# Nanobody edits against an amidohydrolase from Acidobacteriota bacterium

Target amidohydrolase: MLTLPVLAVAQARPFPGPDVQQIYQRLLPQIEKIAAFDHHAHPGYADDPDVDAMAAPPNASEALRTRDDNPELAAAAKALFGYPYNDLSPEHAKWLLNKKNEVKKQLTGTAYFDSILDKINIESSVANRAMMPDYLDAKRFPWVFFADAFMWPFNNERETARNPDEGVYIPLQEKMLHAAGKCQQVAGELCRLS

Starting nanobody, numbered sequentially along the chain: EVQLVESGGGLVQPGGSLRLSCAASGRTSSLYAMAWFRQAPGQEREFVAGIKIRSGRTLYADSVRGRFTNSRDNSKNTLYLQMNSLRAEDTAVYYCAAQDKAYSGATGVEERMKYWGQGTLVTVSS

A model of the two together, with the target as the first chain:
């Protein structure tokens, strides 16, 4: 169980006063029983990026979520896998890679991601993705289509020429239109989006 | 698609120096980072040095910090590893690898690498 507002407080932080502490201790077990509903996620393996929410233009500064010294990532690894280090430096991250590979060998199909939800008491997590893979259980990961792909103009040769490195949107648009079968109904014109 | 070809490996005495090269070809304009890894017989592959393409920022394993220098020639799409003060424990097959995009920090550097070279052998022996 991840620390909740309760704050495993770490043990190190006293409450403001005894009345607040008593209320907190009474409520905490009830709060901890509530399974969470995660209404927005981008679940997937590292080699199946789907919607590359981590993509950045070459000139962008590094976001904290991409840095291996982000302490929240090490804390998550500790909670999920028993990770023994406080950072994700390349040397330490080898441990985590090996552990994740071990777990994935034991938990095949949809079981791996379901187990992550079970460990952190999430009933379901809405997958905001362009394509749903077969390793995500639709009952635990309801699909919400990644609509951002349609914010990029279709058939806009000028914009495409100005921004040829658009990340994932153009290929996602084409993949989604093809999968929906609308390309066949329109004689392929939508499927030929440049 | 990106192809990586390492060169410069060989036999060198302890205390000596060697420079490895990794030539990148293909769709290299969108590469995010490049790195060197090494694998000694009977051991797991380990990170040696990395460089972010855009910023030029470098990262080194503790075991090589101060002895190895990672650098890149933008005009040739070539990554170099200058290895000084070589020790017997540096003996390994050295691999060049490249990362095609940013990843979450929870994705370890080895897991991020999409393209790998075939490796070049470095032997440090008297």

All structures and binding outcomes described here are computed predictions, not measurements.

## 1. Positions 52 and 106

With binder lysine 52 to threonine in CDR2 and alanine 106 to serine in CDR3, predicted affinity decreases relative to the parent, the best design so far. In the parent, Lys52 forms a salt bridge with target Glu62, and Ala106 rests against target Leu73. The variant cannot be docked reliably. Threonine removes the charge and serine puts a hydroxyl beside a hydrophobic side chain, so either could be responsible.

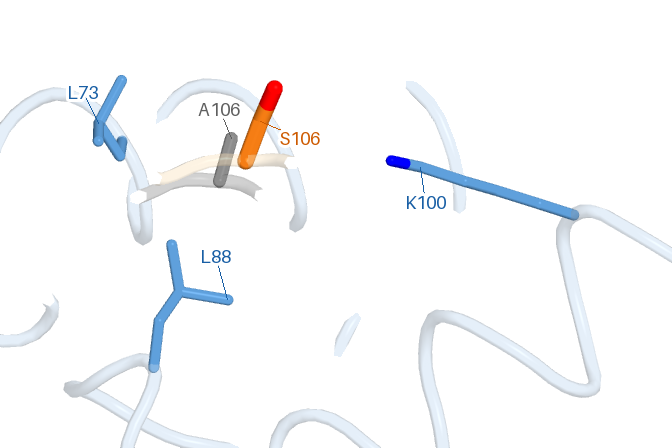
Alanine 106 to serine near target Leu73, Leu88 and Lys100, with the old side chain gray, the new one orange and target residues blue. The close-ups each come from a single predicted structure, whose polar contacts are dashed; only those that persist from model to model count as bonds in the text.

## 2. Positions 104 and 105

On this prediction, serine 104 to glutamate and glycine 105 to alanine, both in CDR3, would make binding weaker. The parent's Ser104 grazes target Met54, Arg65, Thr66 and Leu73, while Gly105 shares a backbone hydrogen bond with target Arg65. No dependable placement emerges for the variant. A long, charged glutamate may fit poorly in these partly hydrophobic surroundings.

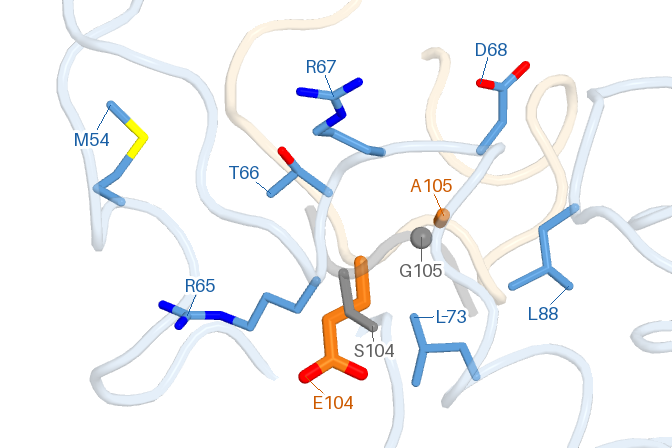
Serine 104 to glutamate and glycine 105 to alanine, with target Met54, Arg65, Thr66 and Leu73.

## 3. Positions 102 and 111

Per the model, binding after the CDR3 edits alanine 102 to isoleucine and glutamate 111 to aspartate moves sharply downward. Ala102 only brushes target Asp52, Met54 and Thr66, whereas Glu111 lies against target Ala46 and Leu97 and pairs with Lys100. The variant's position is uncertain. Aspartate keeps the charge but is one carbon shorter and may not reach these partners; isoleucine could also crowd the loop.

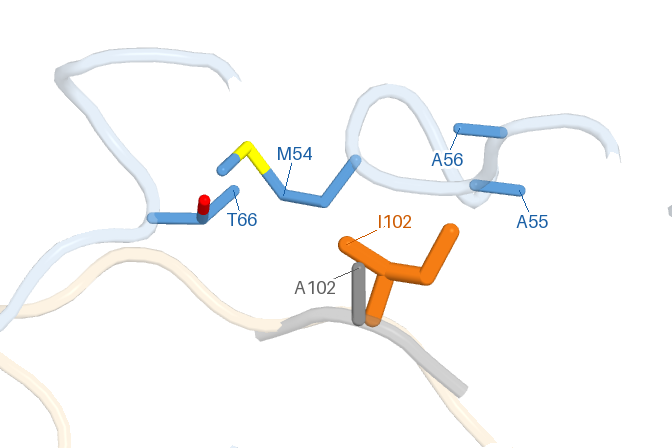
Alanine 102 to isoleucine, overlaid on the parent's pose, with target Met54, Ala55, Ala56 and Thr66.

## 4. Positions 32 and 111

The variant combining tyrosine 32 to asparagine in CDR1 with glutamate 111 to aspartate is predicted to bind much less strongly. Tyr32 makes only marginal contact with target Glu62, and again no reliable complex results. Asp111 is common to this design and the previous one, making the shortened side chain the likelier cause, although it is never tested alone.

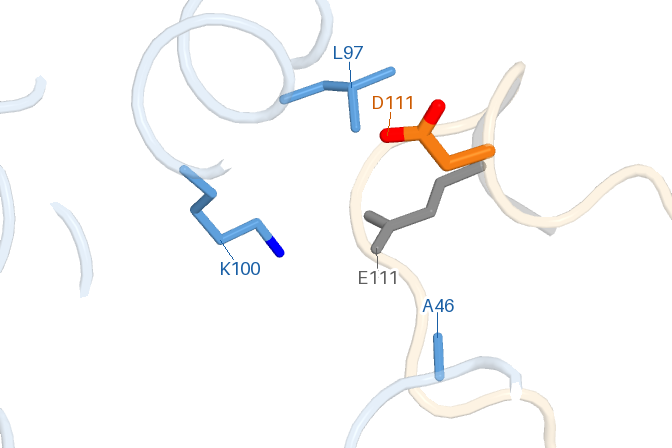
Glutamate 111 to aspartate, overlaid on the parent's pose, with target Ala46, Leu97 and Lys100.

## 5. Positions 54 and 105

Here arginine 54 to lysine in CDR2 and glycine 105 to isoleucine keep predicted binding about steady. Arg54 lies along target Pro58 and Asn59 and hydrogen-bonds to the Pro58 backbone; lysine bonds to the Asn59 backbone instead. Ile105 trades the backbone bond with target Arg65 for hydrophobic contact with Leu73 and Leu88.

The binder also repositions. At target Lys94, binder Glu44 gains a salt bridge while Glu110 loses one and Arg45 loses its backbone bond. These exchanges appear to cancel, and position 105 evidently need not be glycine. The starting design remains the parent.

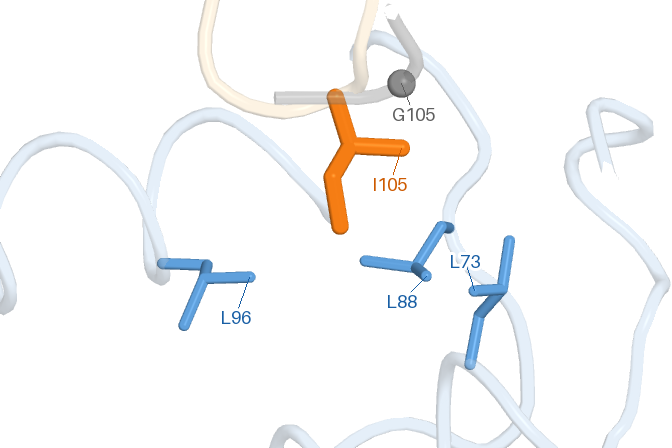
Glycine 105 to isoleucine, with the parent overlaid on the new pose, near target Leu73, Leu88 and Leu96.

## 6. Positions 104 and 112

Serine 104 to arginine and arginine 112 to aspartate, both in CDR3, amount to a large predicted loss for binding. The parent's Arg112 sits loosely beside target Thr66 and Asp68, and the model cannot settle the variant on the target. Asp112 would bring a negative charge toward Asp68. Position 104 has now fared poorly with long side chains of either charge, which may indicate limited room.

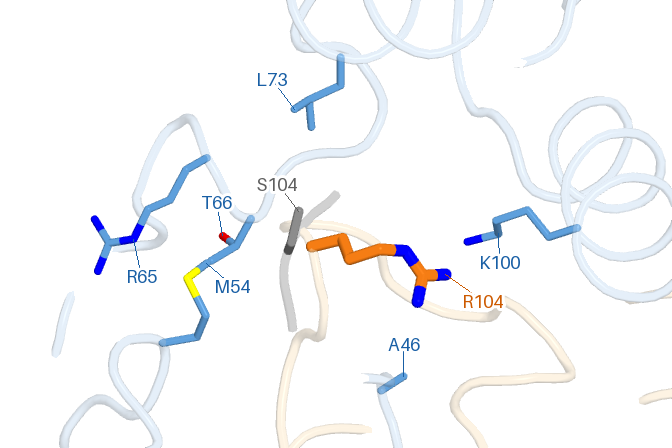
Serine 104 to arginine, overlaid on the parent's pose, with target Met54, Arg65, Thr66 and Leu73.

## 7. Positions 30 and 104

Following serine 30 to arginine in CDR1 and serine 104 to alanine, predicted affinity increases. Ser30 has no consistent partner, whereas arginine reaches target Asp165 and Gly167 and forms a salt bridge with Asp165. The binder settles differently, and the small, nonpolar Ala104 now lightly contacts target His42, Gly44, Tyr45 and Ala46.

Gly105 loses its bond to target Arg65, but Thr107 gains a hydrogen bond to target Lys100 and Arg112 a salt bridge with target Asp68. An unfavorable approach between binder Asp62 and target Glu91 also disappears. The gain may reflect this rearrangement as much as either side chain. Both edits are carried forward in the new parent.

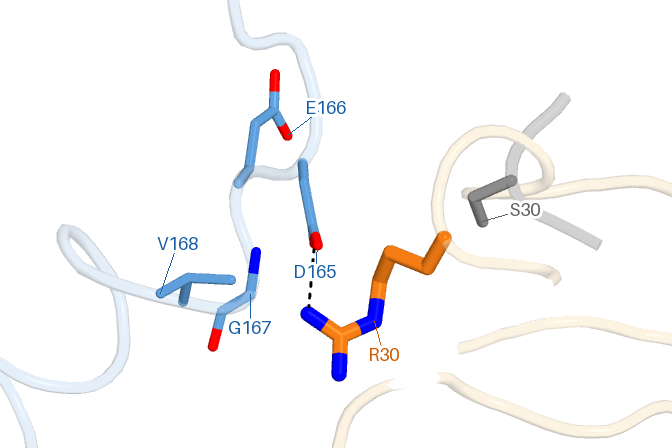
Serine 30 to arginine, with target Asp165, Glu166, Gly167 and Val168.

## 8. Positions 107 and 110

On this prediction, the CDR3 edits threonine 107 to proline and glutamate 110 to isoleucine would make binding far weaker. Thr107 hydrogen-bonds to target Lys100, and Glu110 lies against target Lys94 and Leu97 while pairing with the Lys94 charge. The variant has no trustworthy bound arrangement. Isoleucine cannot form that salt bridge, and proline may distort the loop.

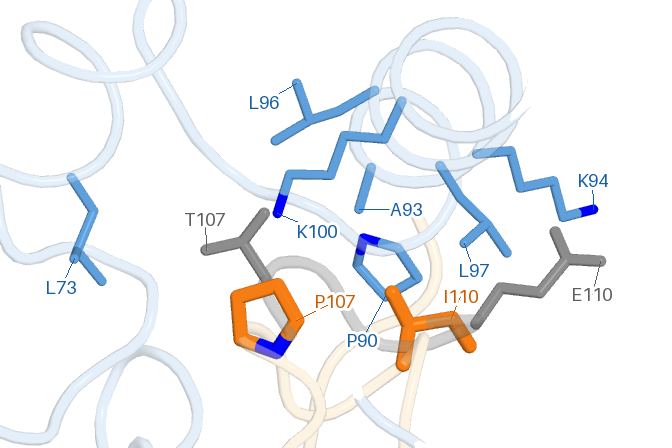
Threonine 107 to proline and glutamate 110 to isoleucine, with target Lys94, Leu96, Leu97 and Lys100.

## 9. Positions 30 and 110

Per the model, binding after arginine 30 to proline and glutamate 110 to aspartate falls steeply. The variant cannot be placed with confidence. Proline gives up the charge that pairs with target Asp165 and constrains the CDR1 backbone. Aspartate may be too short to engage target Lys94 and Leu97, which, with design 8, suggests that position 110 needs both length and charge.

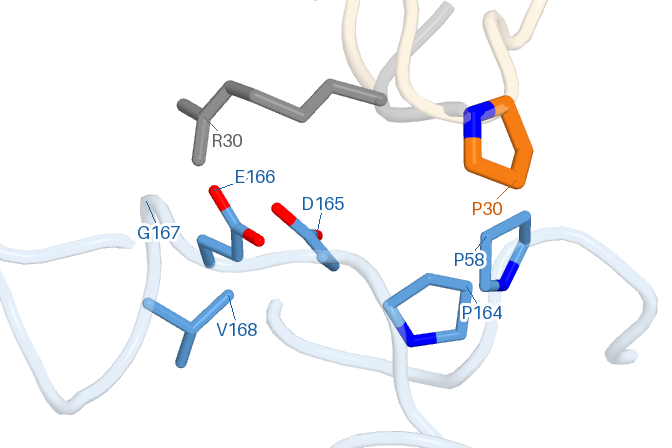
Arginine 30 to proline, overlaid on the parent's pose, with target Pro164, Asp165 and Gly167.

## 10. Positions 111 and 112

The variant with glutamate 111 to serine and arginine 112 to histidine is expected to bind much less strongly. In the parent, Glu111 contacts target Leu97 and pairs with Lys100, while Arg112 pairs with target Asp68. Serine is small and neutral, and histidine is shorter than arginine and mostly uncharged. Weakening neighboring anchors together could explain why no well-defined complex emerges.

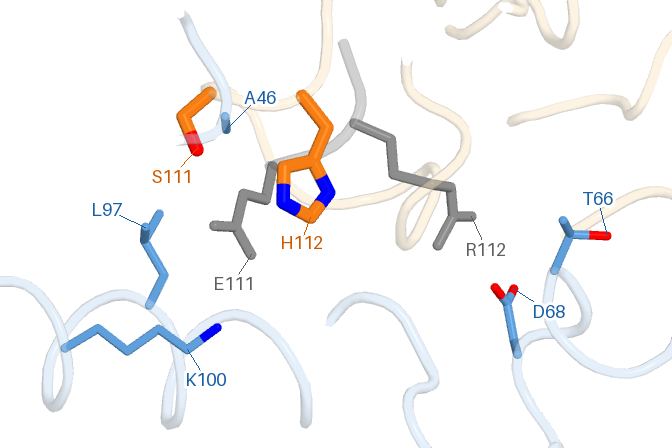
Glutamate 111 to serine and arginine 112 to histidine, with target Asp68, Leu97 and Lys100.

## 11. Positions 59 and 111

Here leucine 59 to threonine in CDR2 and glutamate 111 to serine lower predicted binding greatly. Leu59 covers target Pro90, a hydrophobic contact that the smaller, polar threonine would probably weaken. The variant's docking is unresolved, but every design so far that shortens position 111 shows a large drop, whatever the accompanying edit.

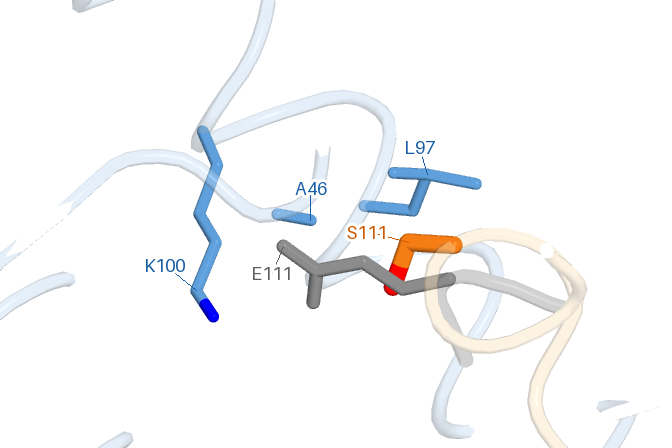
Glutamate 111 to serine, overlaid on the parent's pose, with target Ala46, Leu97 and Lys100.

## 12. Positions 30 and 103

Arginine 30 to asparagine, together with tyrosine 103 to leucine in CDR3, is essentially neutral for predicted binding. Asn30 loses the salt bridge and only skims target Asp165. Leu103, like the tyrosine, sits lightly against target Ala46 and Pro49, with Asp52 replacing Met54 as a neighbor. Unless leucine compensates, the Asp165 bridge seems dispensable, so it may not be the main source of the gain in design 7. Neither edit is kept.

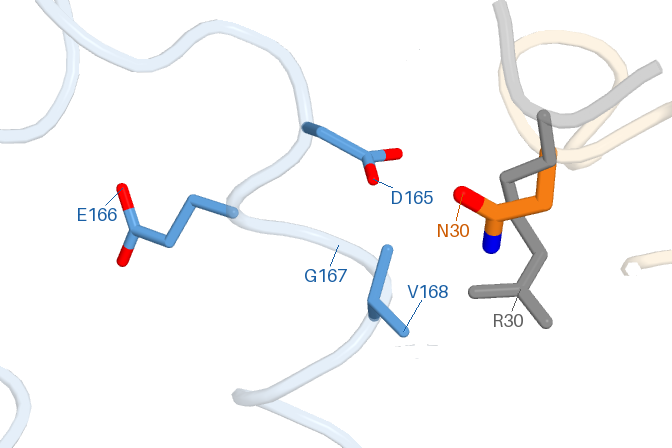
Arginine 30 to asparagine, with target Asp165, Glu166, Gly167 and Val168.

## 13. Positions 108 and 111

Following the CDR3 edits glycine 108 to leucine and glutamate 111 to phenylalanine, predicted affinity is roughly maintained. Gly108 is only loosely associated with target Asp68 and Ala93, whereas leucine presses against target Pro90. Phe111 gives up the salt bridge with target Lys100 but covers Ala46 and Leu97. The binder moves, Leu59 loses contact with target Pro90, and Glu44 swaps its hydrogen bond to target Asn98 for a salt bridge with Lys94.

Position 111 can therefore do without a charge, at least alongside Leu108. Reaching Leu97 may be what separates glutamate and phenylalanine from aspartate and serine. The parent is unchanged.

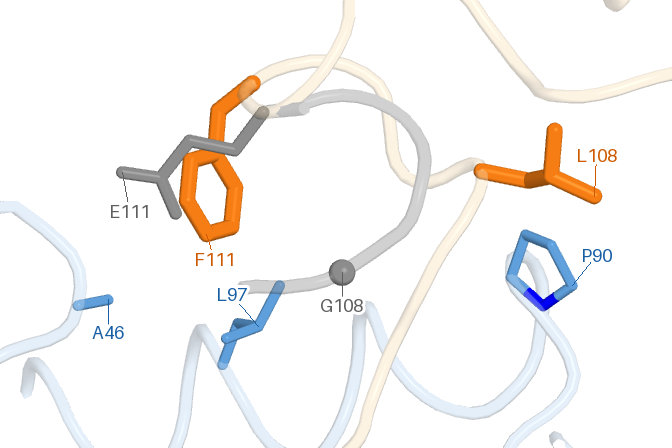
Glycine 108 to leucine and glutamate 111 to phenylalanine, with the parent overlaid on the new pose, near target Ala46, Pro90 and Leu97.

## 14. Positions 54 and 112

On this prediction, arginine 54 to histidine and arginine 112 to tyrosine would make binding much weaker. The parent's Arg54 rests against target Asn59, and Arg112 pairs with target Asp68. The model finds no convincing fit for the variant. This is another large drop accompanying loss of the positive charge at 112, although His54 may contribute.

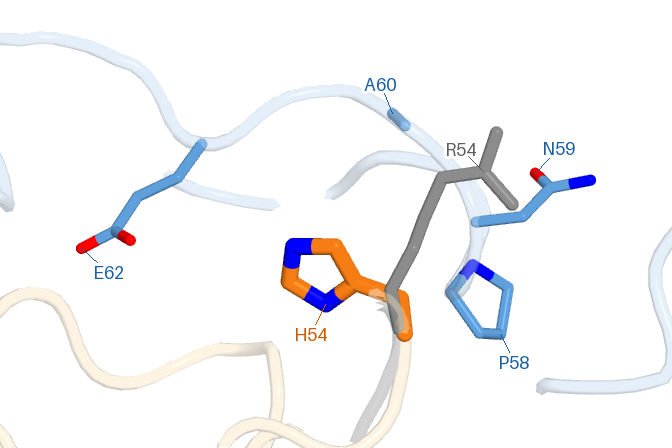
Arginine 54 to histidine, overlaid on the parent's pose, with target Pro58, Asn59, Ala60 and Glu62.

## 15. Positions 105 and 107

Per the model, binding after glycine 105 to asparagine and threonine 107 to valine moves upward. Gly105 only grazes target Gly44 and Lys100, whereas the asparagine hydrogen-bonds to the Gly44 backbone. Val107 forfeits threonine's bond to target Lys100 and nestles against Leu88 and Leu96. Replacing a hydroxyl with a methyl plausibly suits these leucines while preserving the side chain's shape.

Elsewhere, Gly108 gains a backbone hydrogen bond to target Asp68, and Arg54 adds contact with target Ser61. The edits cannot be credited separately, and both pass into the new parent.

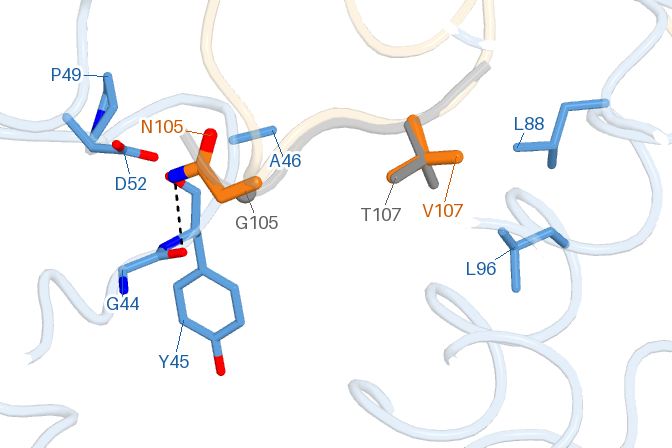
Glycine 105 to asparagine and threonine 107 to valine, with target Gly44, Leu88 and Leu96.

## 16. Positions 29 and 101

The variant with serine 29 to arginine in CDR1 and lysine 101 to leucine in CDR3 is predicted to bind far less strongly. Ser29 is marginally in contact with target Pro58 and Asp165, and Lys101 leans on target Ala53. No reliable complex is obtained, and these modest contacts do not explain so large a drop.

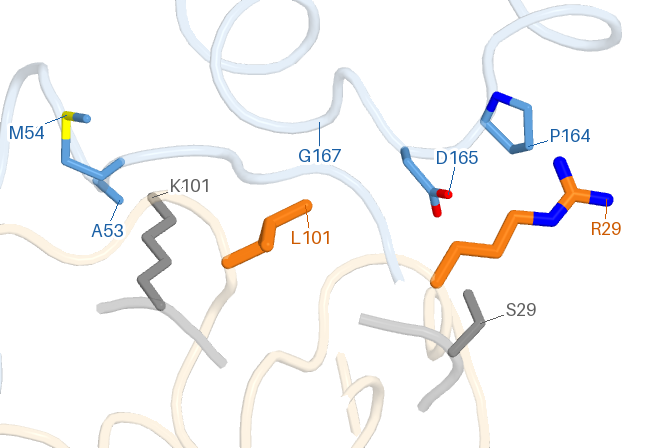
Serine 29 to arginine and lysine 101 to leucine, with target Ala53, Met54 and Asp165.

## 17. Positions 101 and 110

Here lysine 101 to tryptophan and glutamate 110 to isoleucine lower predicted binding markedly. The variant's placement is again doubtful. Ile110 cannot pair with target Lys94, as in design 8. Tryptophan adds bulk beside target Ala53 and, like leucine, removes a charge that pairs with target Asp52 in the starting design. Either edit could account for the result.

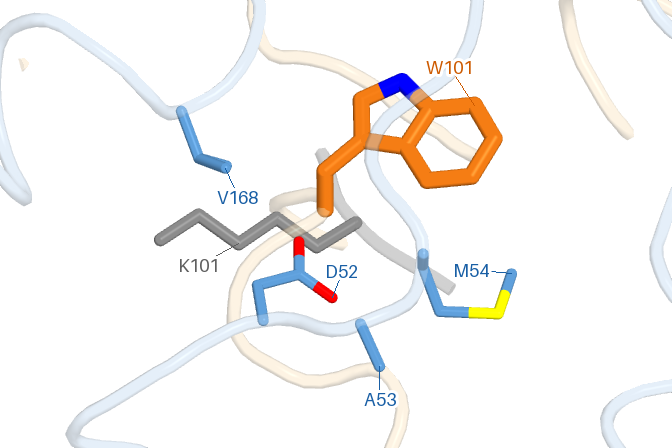
Lysine 101 to tryptophan, with target Asp52, Ala53, Met54 and Val168.

## 18. Positions 109 and 112

The CDR3 edits valine 109 to isoleucine and arginine 112 to lysine make little difference to predicted binding. Ile109 keeps valine's contact with target Pro90 and adds a backbone hydrogen bond to Asp68. Lys112 retains the salt bridge with target Asp68 and also engages Glu62 and the Thr66 backbone. Tyr32 comes against target Glu62, but Arg54 loses its interactions with target Ala60 and Ser61, perhaps offsetting these additions. Lysine's tolerance supports a preference for positive charge at 112. The parent is retained.

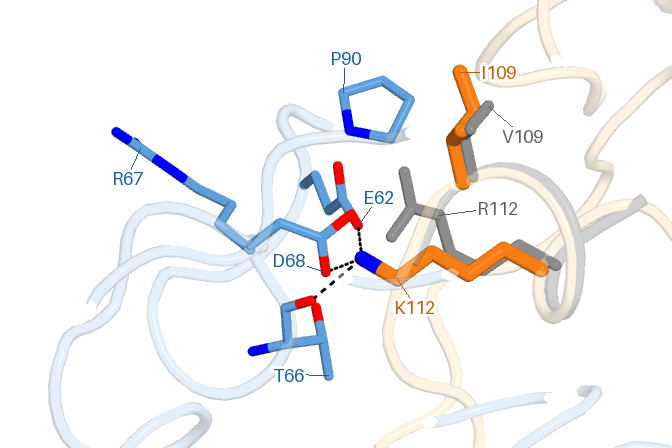
Valine 109 to isoleucine and arginine 112 to lysine, with target Glu62, Thr66, Asp68 and Pro90.

## Best design

Design 15 is the best overall, carrying serine 30 to arginine, serine 104 to alanine, glycine 105 to asparagine and threonine 107 to valine. It is predicted to bind far more strongly than the starting nanobody, with moderate confidence in the modeled interface.

Final sequence: EVQLVESGGGLVQPGGSLRLSCAASGRTSRLYAMAWFRQAPGQEREFVAGIKIRSGRTLYADSVRGRFTNSRDNSKNTLYLQMNSLRAEDTAVYYCAAQDKAYANAVGVEERMKYWGQGTLVTVSS

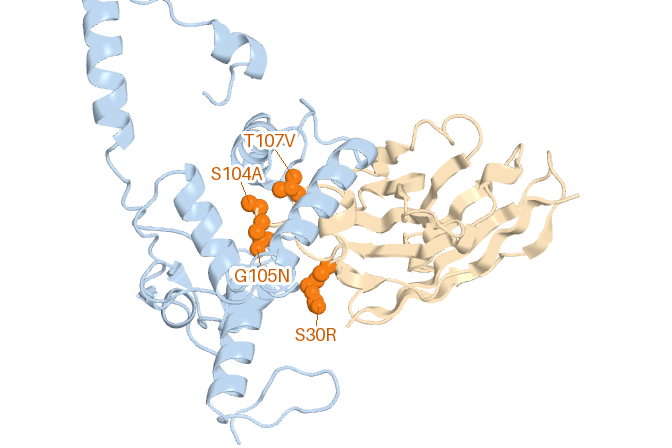
The whole final complex, with the target pale blue, the binder pale orange and side chains that differ from the start as orange spheres.

## What the predictions favor

CDR3 carries most of the interface, and because edits come in pairs, preferences at single positions are inferences. The predictions favor glutamate at binder position 110, facing target Lys94 and Leu97, and arginine or lysine at 112, facing Asp68. Position 111 appears to need a side chain large enough to reach Leu97, either glutamate, which also pairs with Lys100, or phenylalanine in the company of Leu108.

Earlier in the loop, the favored combination is a small alanine at 104, whose backbone bonds to target Asp52, asparagine at 105 for the Gly44 backbone, and valine at 107 against Leu88 and Leu96. Binder Phe47, Leu59 and Val109 provide hydrophobic cover for target Pro90. Further support comes from binder Lys52 at target Glu62, Arg54 along Asn59 to Ser61, and the unedited framework residues Glu44 and Arg45 at Lys94. Arg30 reaches target Asp165 but seems replaceable.

The predictions argue against shortening 110 or 111, removing the charge at 110 or 112, and placing long charged side chains at 104. With less certainty, they also disfavor hydrophobic replacements for Lys101 and proline at 30 or 107.